# Fitting an antibody Fv to EagT6

This site on EagT6, an effector-associated protein from Pseudomonas aeruginosa, mixes hydrophobic side chains with acids, bases and exposed strand backbone. A binder has to cover the nonpolar surface while giving any polar group it buries a partner in place of water. The structures and binding effects described here were computed, not measured, and may be mistaken.

Target sequence: MTLYRLHEADLEIPDAWQDQSINIFKLPASGPAREASFVISRDASQGDAPFADYVARQLENAEKQLPGFKLHKRWDINIHGHAAVLLDYQWQREGRDLMLRQVFIERRPAVLITTLTTTPADLPHHEPAWKQAMQTLVPRPTPS

Starting Fv: VH: EVTLKESGPALVKPTQTLTLTCTFSGFSLDTLFVGVGWIRQPPGKALEWLANIDAYDAKYYNPSLKNRLTISKDTSKNQVVLTMTNMDPVDTATYYCARFAIEDPPVWGQGTMVTVSS VL: DIQMTQSPSSLSASVGDRVTITCLASEDIGDGLAWYQQKPGKAPKLLIYAADKLDSGVPSRFSGSGSGTDYTLTISSLQPEDFATYYCQQQFDNRGTFGGGTKVEIK

Structure prediction before any mutation:
């Protein structure tokens, strides 16, 4: 049993239960740009694999599964001592172009993933708020 | 306004270590998705990327020169330092620093000429 | 790492000519391609970023095109001030590899 803390409550969760929490934010319209979403998720599937291999697998899966997938940017970066990768890619959902900016942050027990979803035309308008939020991101140390 | 300026010796003898400093203003290397790189150009030859450094001390080196290069930063002084060991006359070049950012076009320094000669 | 192959290495042209320079990436770099103009003794000057977007103040006779691995810089009508060396640079990652350059000379 492990203490689990929400904004609203504390409870004990069995150690065998896997936390798959998702935080979803809506970015309001900005100038000519429509609303966008910013999602924080966790992926425990890295296991013992090197982070580079984990990211390569994510890219391979996206290329195989997403219609019109086109990768525009891959930056290998560091965030507060954590290896991280920024990916910009587009794909077509039901004929509409989506632009995703994902940042994968290596962390135990799960990779922390932030995903901005917008369109190619709207991305520049959401970037200032996105950069400001990302600049404040500080991963908590892994409990010993 | 983003500006960068290279400084260091104009003349280095073979086998010595070159130390170059890039002093910049208008941005901070504590900013995510921002980095400073070093590029050189021998007289009459192509541009060659050497190394980059970004926030949280992430560093990248040209594989053909990796054993000779060290890049570091002093965020409080707005400086990036490149060292290159075992200089040879073929390393004679103009050395540039440049700021790279995810959303903005690169900004270059004016360059500094380094001659390697006895 | 990503290698950039630029062709031709040099060309001769006259004022008014249409000039085309090609850059090939060793892997798909999306829109992450920049073009620079360099004159002797000067730092490179950015012309094109994101494959096809003109930098501020760049004349409209310059254009960029391409995606994936194949990219082209076009000068629609060469002017006397355009005799220079041109470089592509990949900006797909934060390491910024350059092409070998193309020297454009007066015929």
């Amino acid at each position: 049993m492990t203490l689990y803390r929400l904004h609203e409550a504390d409870l004990e969760i069995p150690d065998a239960w896997q936390d798959q929490s998702i935080n979803i934010f809506k970015l309001p319209a900005s100038g000519p740009a429509r609303e966008a979403s910013f999602v924080i998720s966790r992926d425990a599937s890295q296991g013992d694999a090197p982070f580079a291999d984990y990211v390569a697998r994510q890219l391979e899966n996206a290329e195989k599964q997403l219609p019109g997938f086109k990768l525009h940017k891959r930056w290998d970066i560091n965030i507060h001592g954590h290896a991280a990768v920024l990916l910009d890619y587009q794909w077509q959902r039901e004929g509409r172009d989506l632009m995703l900016r994902q940042v994968f942050i290596e962390r135990r027990p799960a990779v922390l993933i932030t995903t901005l979803t917008t369109t190619p035309a709207d991305l520049p308008h959401h970037e200032p708020a996105w950069k400001q939020a990302m600049q404040t991101l500080v991963p908590r140390p892994t409990p010993s | 306004e983003v500006t960068l300026k290279e400084s260091g010796p104009a003349l280095v003898k073979p086998t010595q270590t070159l130390t170059l400093t890039c002093t910049f203003s208008g941005f901070s290397l504590d900013t995510l998705f921002v980095g400073v790189g070093w590029i050189r150009q021998p007289p009459g030859k192509a541009l060659e990327w050497l190394a980059n450094i970004d926030a949280y001390d992430a560093k990248y080196y040209n594989p053909s020169l990796k054993n000779r290069l060290t890049i570091s930063k002093d965020t409080s002084k707005n400086q990036v330092v490149l060292t290159m060991t075992n200089m040879d006359p073929v390393d004679t070049a103009t050395y540039y620093c440049a700021r790279f950012a995810i959303e903005d076009p690169p900004v270059w320094g004016q360059g500094t000429m380094v001659t390697v000669s006895s | 790492d990503i290698q950039m192959t630029q062709s031709p290495s040099s060309l001769s042209a006259s004022v008014g000519d249409r000039v085309t320079i090609t850059c090939l990436a060793s892997e798909d770099i999306g829109d992450g391609l920049a073009w620079y103009q360099q004159k002797p003794g000067k730092a490179p000057k950015l012309l094109i970023y994101a494959a096809d977007k003109l930098d501020s103040g760049v004349p409209s006779r310059f254009s960029g095109s391409g995606s994936g691995t194949d990219y082209t810089l076009t000068i629609s009508s060469l002017q006397p001030e355009d005799f220079a060396t041109y470089y592509c640079q990949q900006q797909f990652d934060n390491r910024g590899t350059f092409g070998g350059g193309t020297k454009v000379e007066i015929k």

Numbering runs sequentially along each chain, without an antibody scheme.

In the starting model, heavy-chain L32, F33 and I102 covered target residues including W75, I77, I79, L86, W130 and M134. Heavy-chain Y56 and Y60 and light-chain D31, F92 and N94 lined the target stretch from L71 to H80. Each trial made substitutions in the working design, the best so far, and was compared with it.

## Trial 1

Heavy-chain A55N + heavy-chain Y56S + light-chain D31S was predicted to bind worse and was dropped. The tyrosine had lain against target N78, I79 and H80, hydrogen-bonding to H80, whereas its replacement reached only N78. Heavy-chain N55 found no lasting partner, and light-chain S31 kept hold of target H72. Reduced coverage may have mattered, but no substitution was isolated.

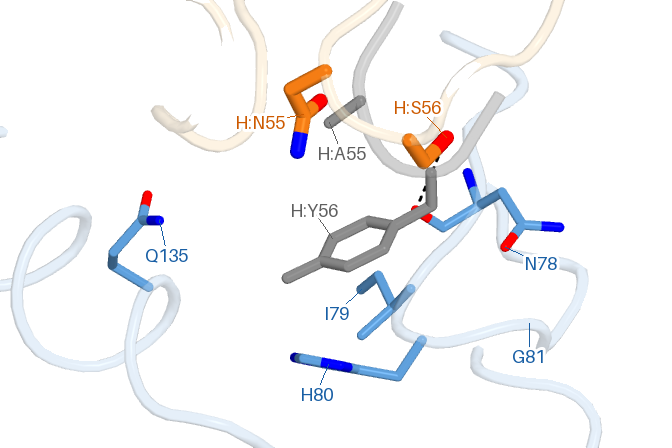
Heavy-chain Y56S + A55N near target N78, I79 and H80, with old side chains gray, new ones orange and target residues blue. Only one of the repeated predictions is pictured each time, with dashes for its possible hydrogen bonds; the discussion ignores those that don't recur across predictions.

## Trial 2

Heavy-chain A55Y left predicted binding about the same and was not kept. Alanine had only grazed target N78, and tyrosine hydrogen-bonded to its backbone. However, heavy-chain Y56 traded its contact with target I79 and its bond to H80 for a bond to the G81 backbone, so gains and losses perhaps cancelled.

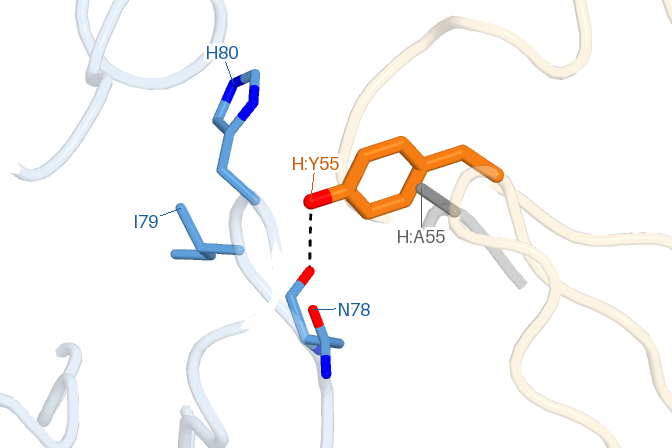
Heavy-chain A55Y beside target N78, I79 and H80.

## Trial 3

With light-chain F92D, predicted affinity was lower, so phenylalanine stayed. This CDR-L3 residue had spanned target L71, H72, K73 and R74. Aspartate hydrogen-bonded to the target backbone but rested against R74 alone. An acid might seem suited to basic neighbors, yet no salt bridge appeared, and the ring's broad contact was probably worth more.

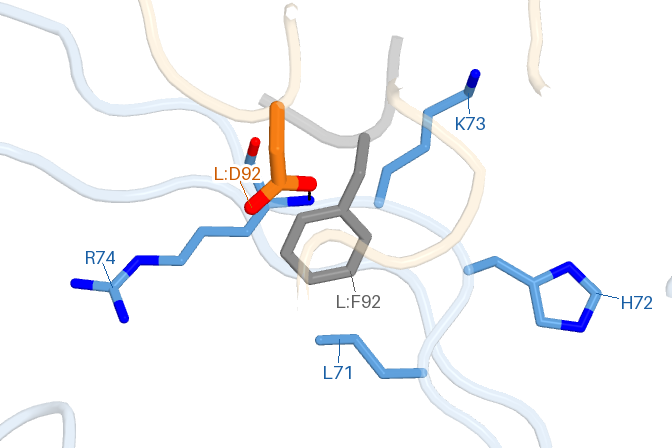
Light-chain F92D beside target L71 to R74.

## Trial 4

Heavy-chain E103I + light-chain G30N + light-chain F92N was strongly disfavored by the calculation and was discarded. The glutamate had touched target E127 and K131, and the phenylalanine had covered L71 to R74. The variant could not be placed reliably, so its contacts cannot explain the loss.

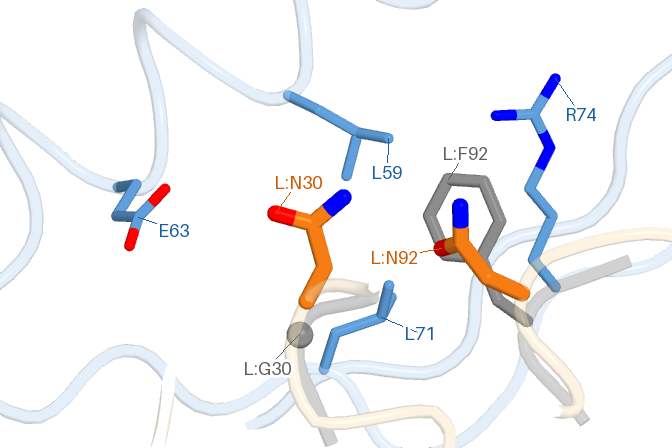
Light-chain F92N + G30N with target L59, E63, L71 and R74, the old binder overlaid on the new pose.

## Trial 5

Heavy-chain E103R + light-chain D31T + light-chain F92T made predicted binding far weaker, and the working design stood. The original residues had met target E127, K131 and L71 to R74, but the new binding geometry was uncertain. Removing light-chain F92 again accompanied a loss, though the other substitutions may have contributed.

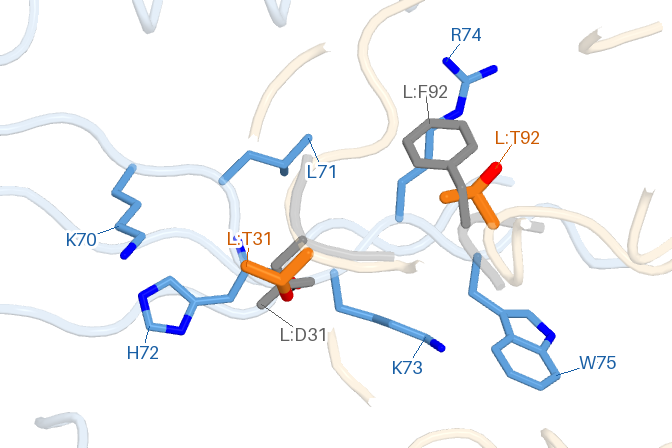
Light-chain F92T + D31T with target K70 to W75, the old binder overlaid on the new pose.

## Trial 6

Light-chain D31Q + N94W + R95N lowered predicted affinity and was set aside. Tryptophan preserved the contacts with target W75 and the D76 backbone and also reached I77. Glutamine, however, lost the hydrogen bond and most contact with target H72, and light-chain N95 lost a faint contact with D76. Loosening at target H72 is one possible cause.

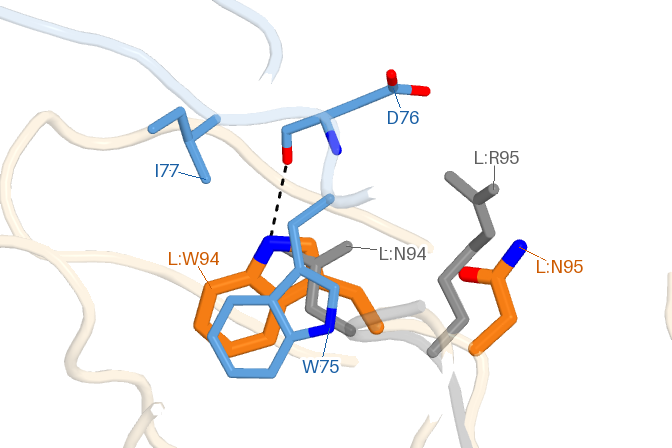
Light-chain N94W + R95N beside target W75, D76 and I77.

## Trial 7

Heavy-chain T31N was predicted to bind worse, so threonine remained. Both residues merely brushed target Q135, which explains little. The cost may have been indirect: despite gaining other contacts, heavy-chain L32, F33 and I102 lost touch with target M134, I77 and R101, respectively.

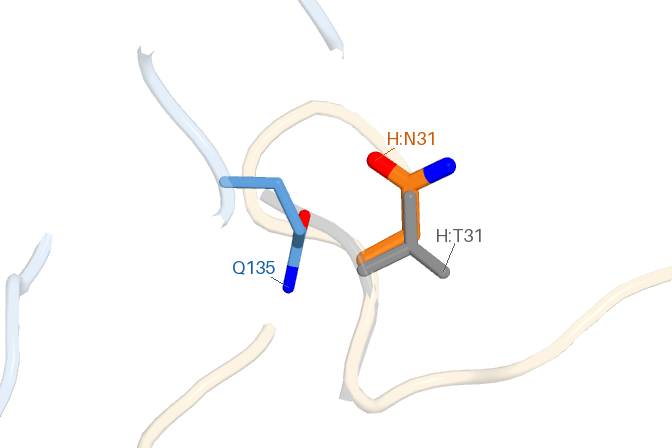
Heavy-chain T31N near target Q135.

## Trial 8

For heavy-chain I102L, predicted affinity was essentially unchanged, and isoleucine was retained. Both isomers fitted against target K73, W75, L86 and R101 from CDR-H3. Leucine also reached target W130, while heavy-chain F33 lost M134. Either hydrophobic shape apparently suited this patch.

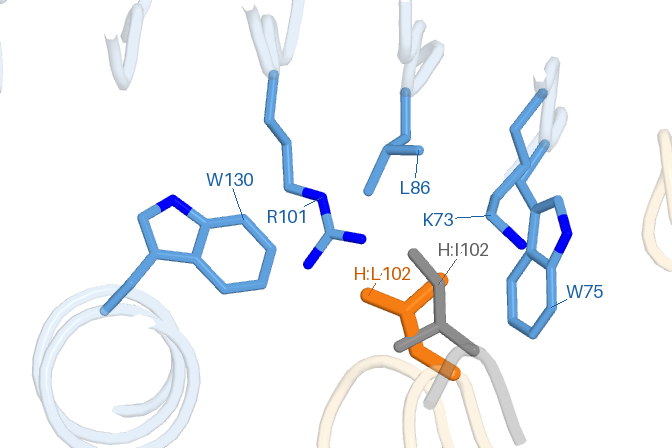
Heavy-chain I102L among target K73, W75, L86, R101 and W130.

## Trial 9

Heavy-chain E103D was predicted to bind better and entered the working design. Glutamate had lain against target E127 and K131 without forming a salt bridge. Aspartate, one methylene shorter, formed salt bridges with target R101 and K131. It remained close to the like charge of E127, but probably held its carboxylate where attraction better offset repulsion.

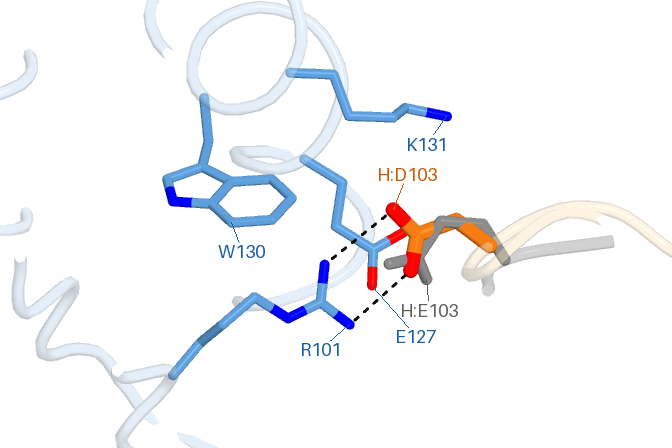
Heavy-chain E103D among target R101, E127, W130 and K131.

## Trial 10

Heavy-chain Y60L + heavy-chain D103G + light-chain D55E made little difference to predicted binding and was not adopted. Leucine lost the tyrosine's bond to the target D76 backbone, and light-chain E55 stayed clear of the target. Glycine gave up the salt bridges but bonded to target E127 through its backbone. That bond and relief from charge repulsion may have compensated.

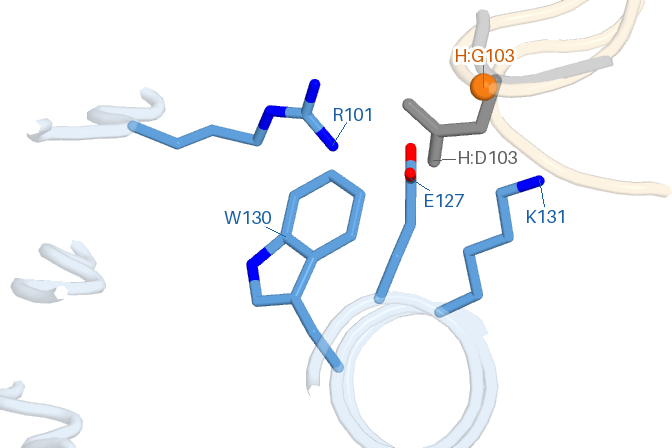
Heavy-chain D103G near target R101, E127 and K131.

## Trial 11

Light-chain G30N was disfavored by the calculation, and glycine stayed. Glycine had skimmed target L71 and H72, whereas asparagine hydrogen-bonded to K70 and H72. Meanwhile, light-chain D31 lost its hold on target H72, and heavy-chain I102 lost R101. The new bonds may have displaced more useful interactions.

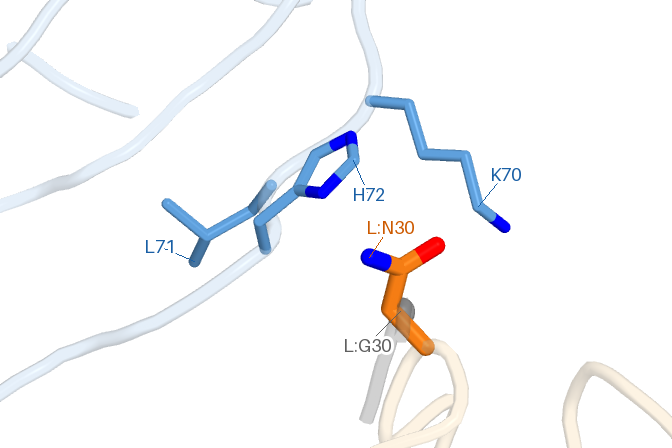
Light-chain G30N beside target K70, L71 and H72.

## Trial 12

After heavy-chain I102Q, predicted binding was weaker, so it was dropped. Glutamine still met target K73, W75 and L86 but no longer R101, and heavy-chain D103 lost its salt bridge to that arginine. A polar amide probably suited this largely nonpolar patch less well than isoleucine or leucine.

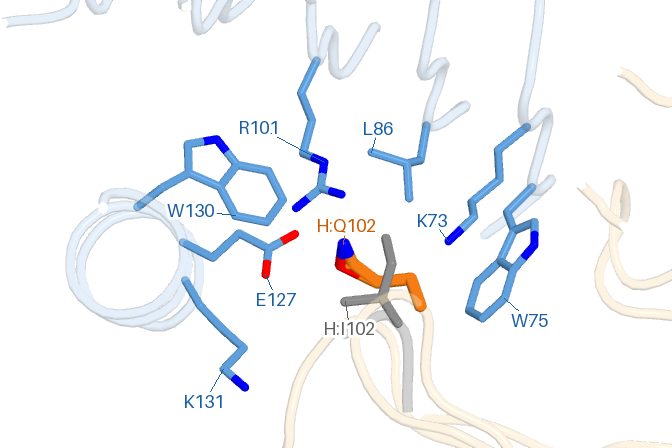
Heavy-chain I102Q among target K73, W75, L86 and R101.

## Trial 13

Heavy-chain I102L + light-chain D93T raised predicted affinity, and both were carried forward. Leucine kept isoleucine's contacts, added target W130 and K131, and made a backbone hydrogen bond to K131. Light-chain position 93 remained at the fringe of target R74 and W75. Leucine alone had been neutral in trial 8, so the gain could reflect the threonine, leucine's new neighbor heavy-chain D103, or both.

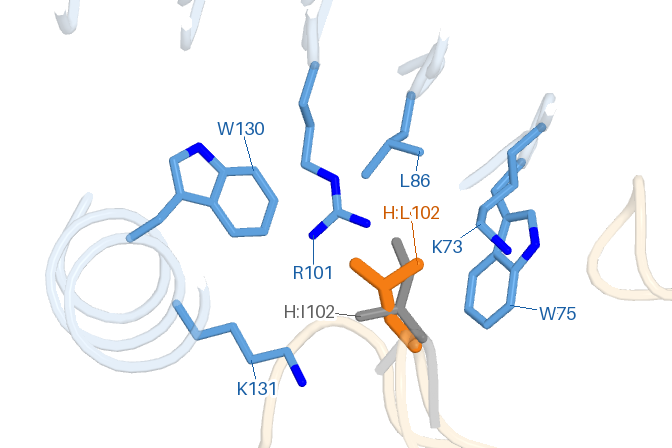
Heavy-chain I102L among target W75, L86, R101, W130 and K131.

## Trial 14

Heavy-chain Y56N + light-chain G30S + light-chain N94T was predicted to bind far worse and was discarded. Heavy-chain N56 lost target H80, although the serine gained a bond to the L71 backbone. Light-chain position 94 and heavy-chain Y60 both lost their bonds to the target D76 backbone. Leaving that backbone unpaired may have been costly, but the causes were not separated.

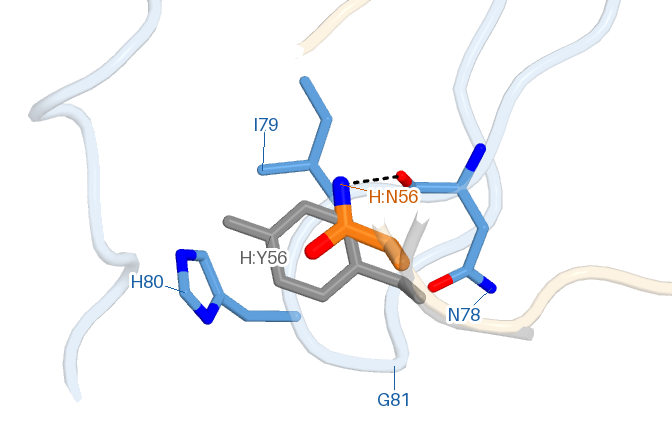
Heavy-chain Y56N beside target N78 to G81.

## Trial 15

Heavy-chain D54Q + A58K + Y60L was slightly favored by the calculation and joined the working design. In CDR-H2, lysine stretched along target D76, I77 and N78, where alanine had scarcely reached N78. Glutamine made only light contact, and leucine gave up the bond to the target D76 backbone. Wider coverage or a less negative loop near D76 might explain the small shared gain.

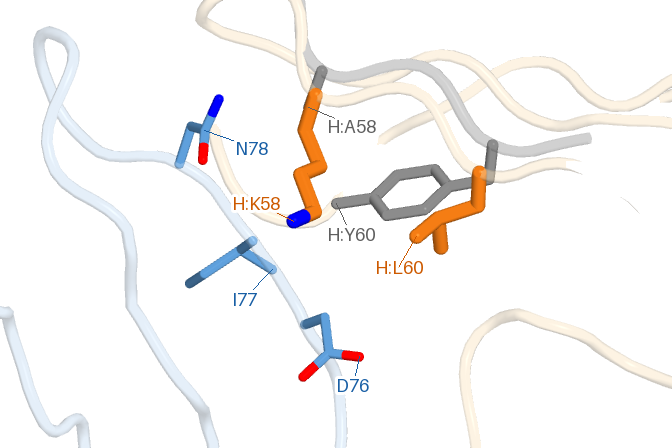
Heavy-chain A58K + Y60L beside target D76, I77 and N78.

## Trial 16

With heavy-chain A55L + F100T, predicted affinity stayed about level, and neither was kept. Leucine made only glancing contact with target N78 and Q135, while threonine lost the phenylalanine's contact with W75. Either that aromatic contact mattered little or the substitutions offset each other.

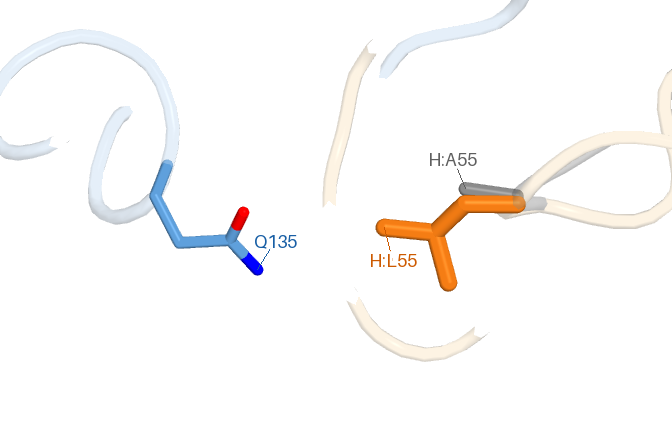
Heavy-chain A55L near target Q135.

## Trial 17

Heavy-chain G35Q + Y56N was predicted to bind about as well, leaving the working design unchanged. Glutamine, like glycine, did not engage the target. Asparagine lost target H80 but still met N78 and I79 and bonded to the N78 backbone. The tyrosine thus seemed replaceable here, which cautions against blaming its removal alone for trials 1 and 14.

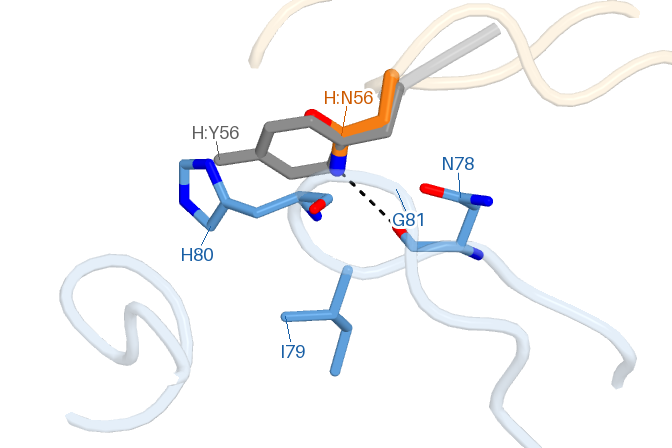
Heavy-chain Y56N with target N78, I79, H80 and G81.

## Trial 18

Heavy-chain D103L + light-chain N94F gave much lower predicted affinity and was dropped. Leucine still lay against target E127 and K131 but could form no salt bridges. Phenylalanine kept contact with target W75 but lost the bond to the D76 backbone. Both plausibly covered polar groups without replacing their partners.

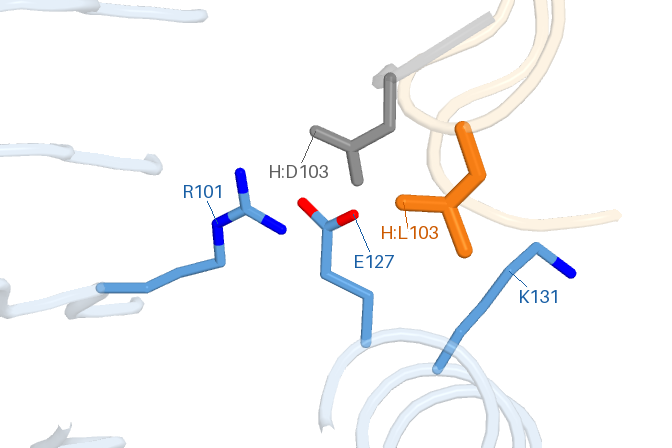
Heavy-chain D103L among target R101, E127 and K131.

## The final design and what the target wants

The best design overall came from trial 15 and was predicted to bind far better than the start. It carried heavy-chain D54Q + A58K + Y60L + I102L + E103D and light-chain D93T.

Final Fv: VH: EVTLKESGPALVKPTQTLTLTCTFSGFSLDTLFVGVGWIRQPPGKALEWLANIQAYDKKLYNPSLKNRLTISKDTSKNQVVLTMTNMDPVDTATYYCARFALDDPPVWGQGTMVTVSS VL: DIQMTQSPSSLSASVGDRVTITCLASEDIGDGLAWYQQKPGKAPKLLIYAADKLDSGVPSRFSGSGSGTDYTLTISSLQPEDFATYYCQQQFTNRGTFGGGTKVEIK

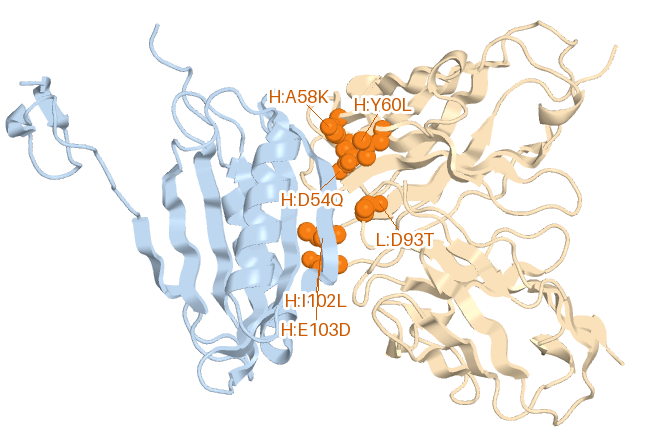
The final complex, with the target pale blue, the binder pale orange and side chains that differ from the start as orange spheres.

The predictions favored a hydrophobic center, with leucine or isoleucine at heavy-chain 102 against target W75 and L86, and phenylalanine at light-chain 92 across target L71 to R74. Heavy-chain L32 and F33 covered further nonpolar surface, though neither was varied.

Around that center, they favored short polar side chains: aspartate at heavy-chain 103 between target R101 and K131, aspartate at light-chain 31 by target H72, and asparagine at light-chain 94 on the target D76 backbone. The light-chain 31 and 94 preferences rest only on combined substitutions, and glycine was tolerated at heavy-chain 103 in one combination. CDR-H2 was more forgiving, with heavy-chain K58 and either tyrosine or asparagine at 56 following the target strand.

The predictions argued against replacing light-chain F92 or the heavy-chain 102 hydrophobe with polar residues, and against asparagine at heavy-chain 31 or light-chain 30, where new contacts came at the expense of neighboring ones. They also disfavored every combination that put a bulky hydrophobe at heavy-chain 103 or light-chain 94, where the target offers charged and hydrogen-bonding partners.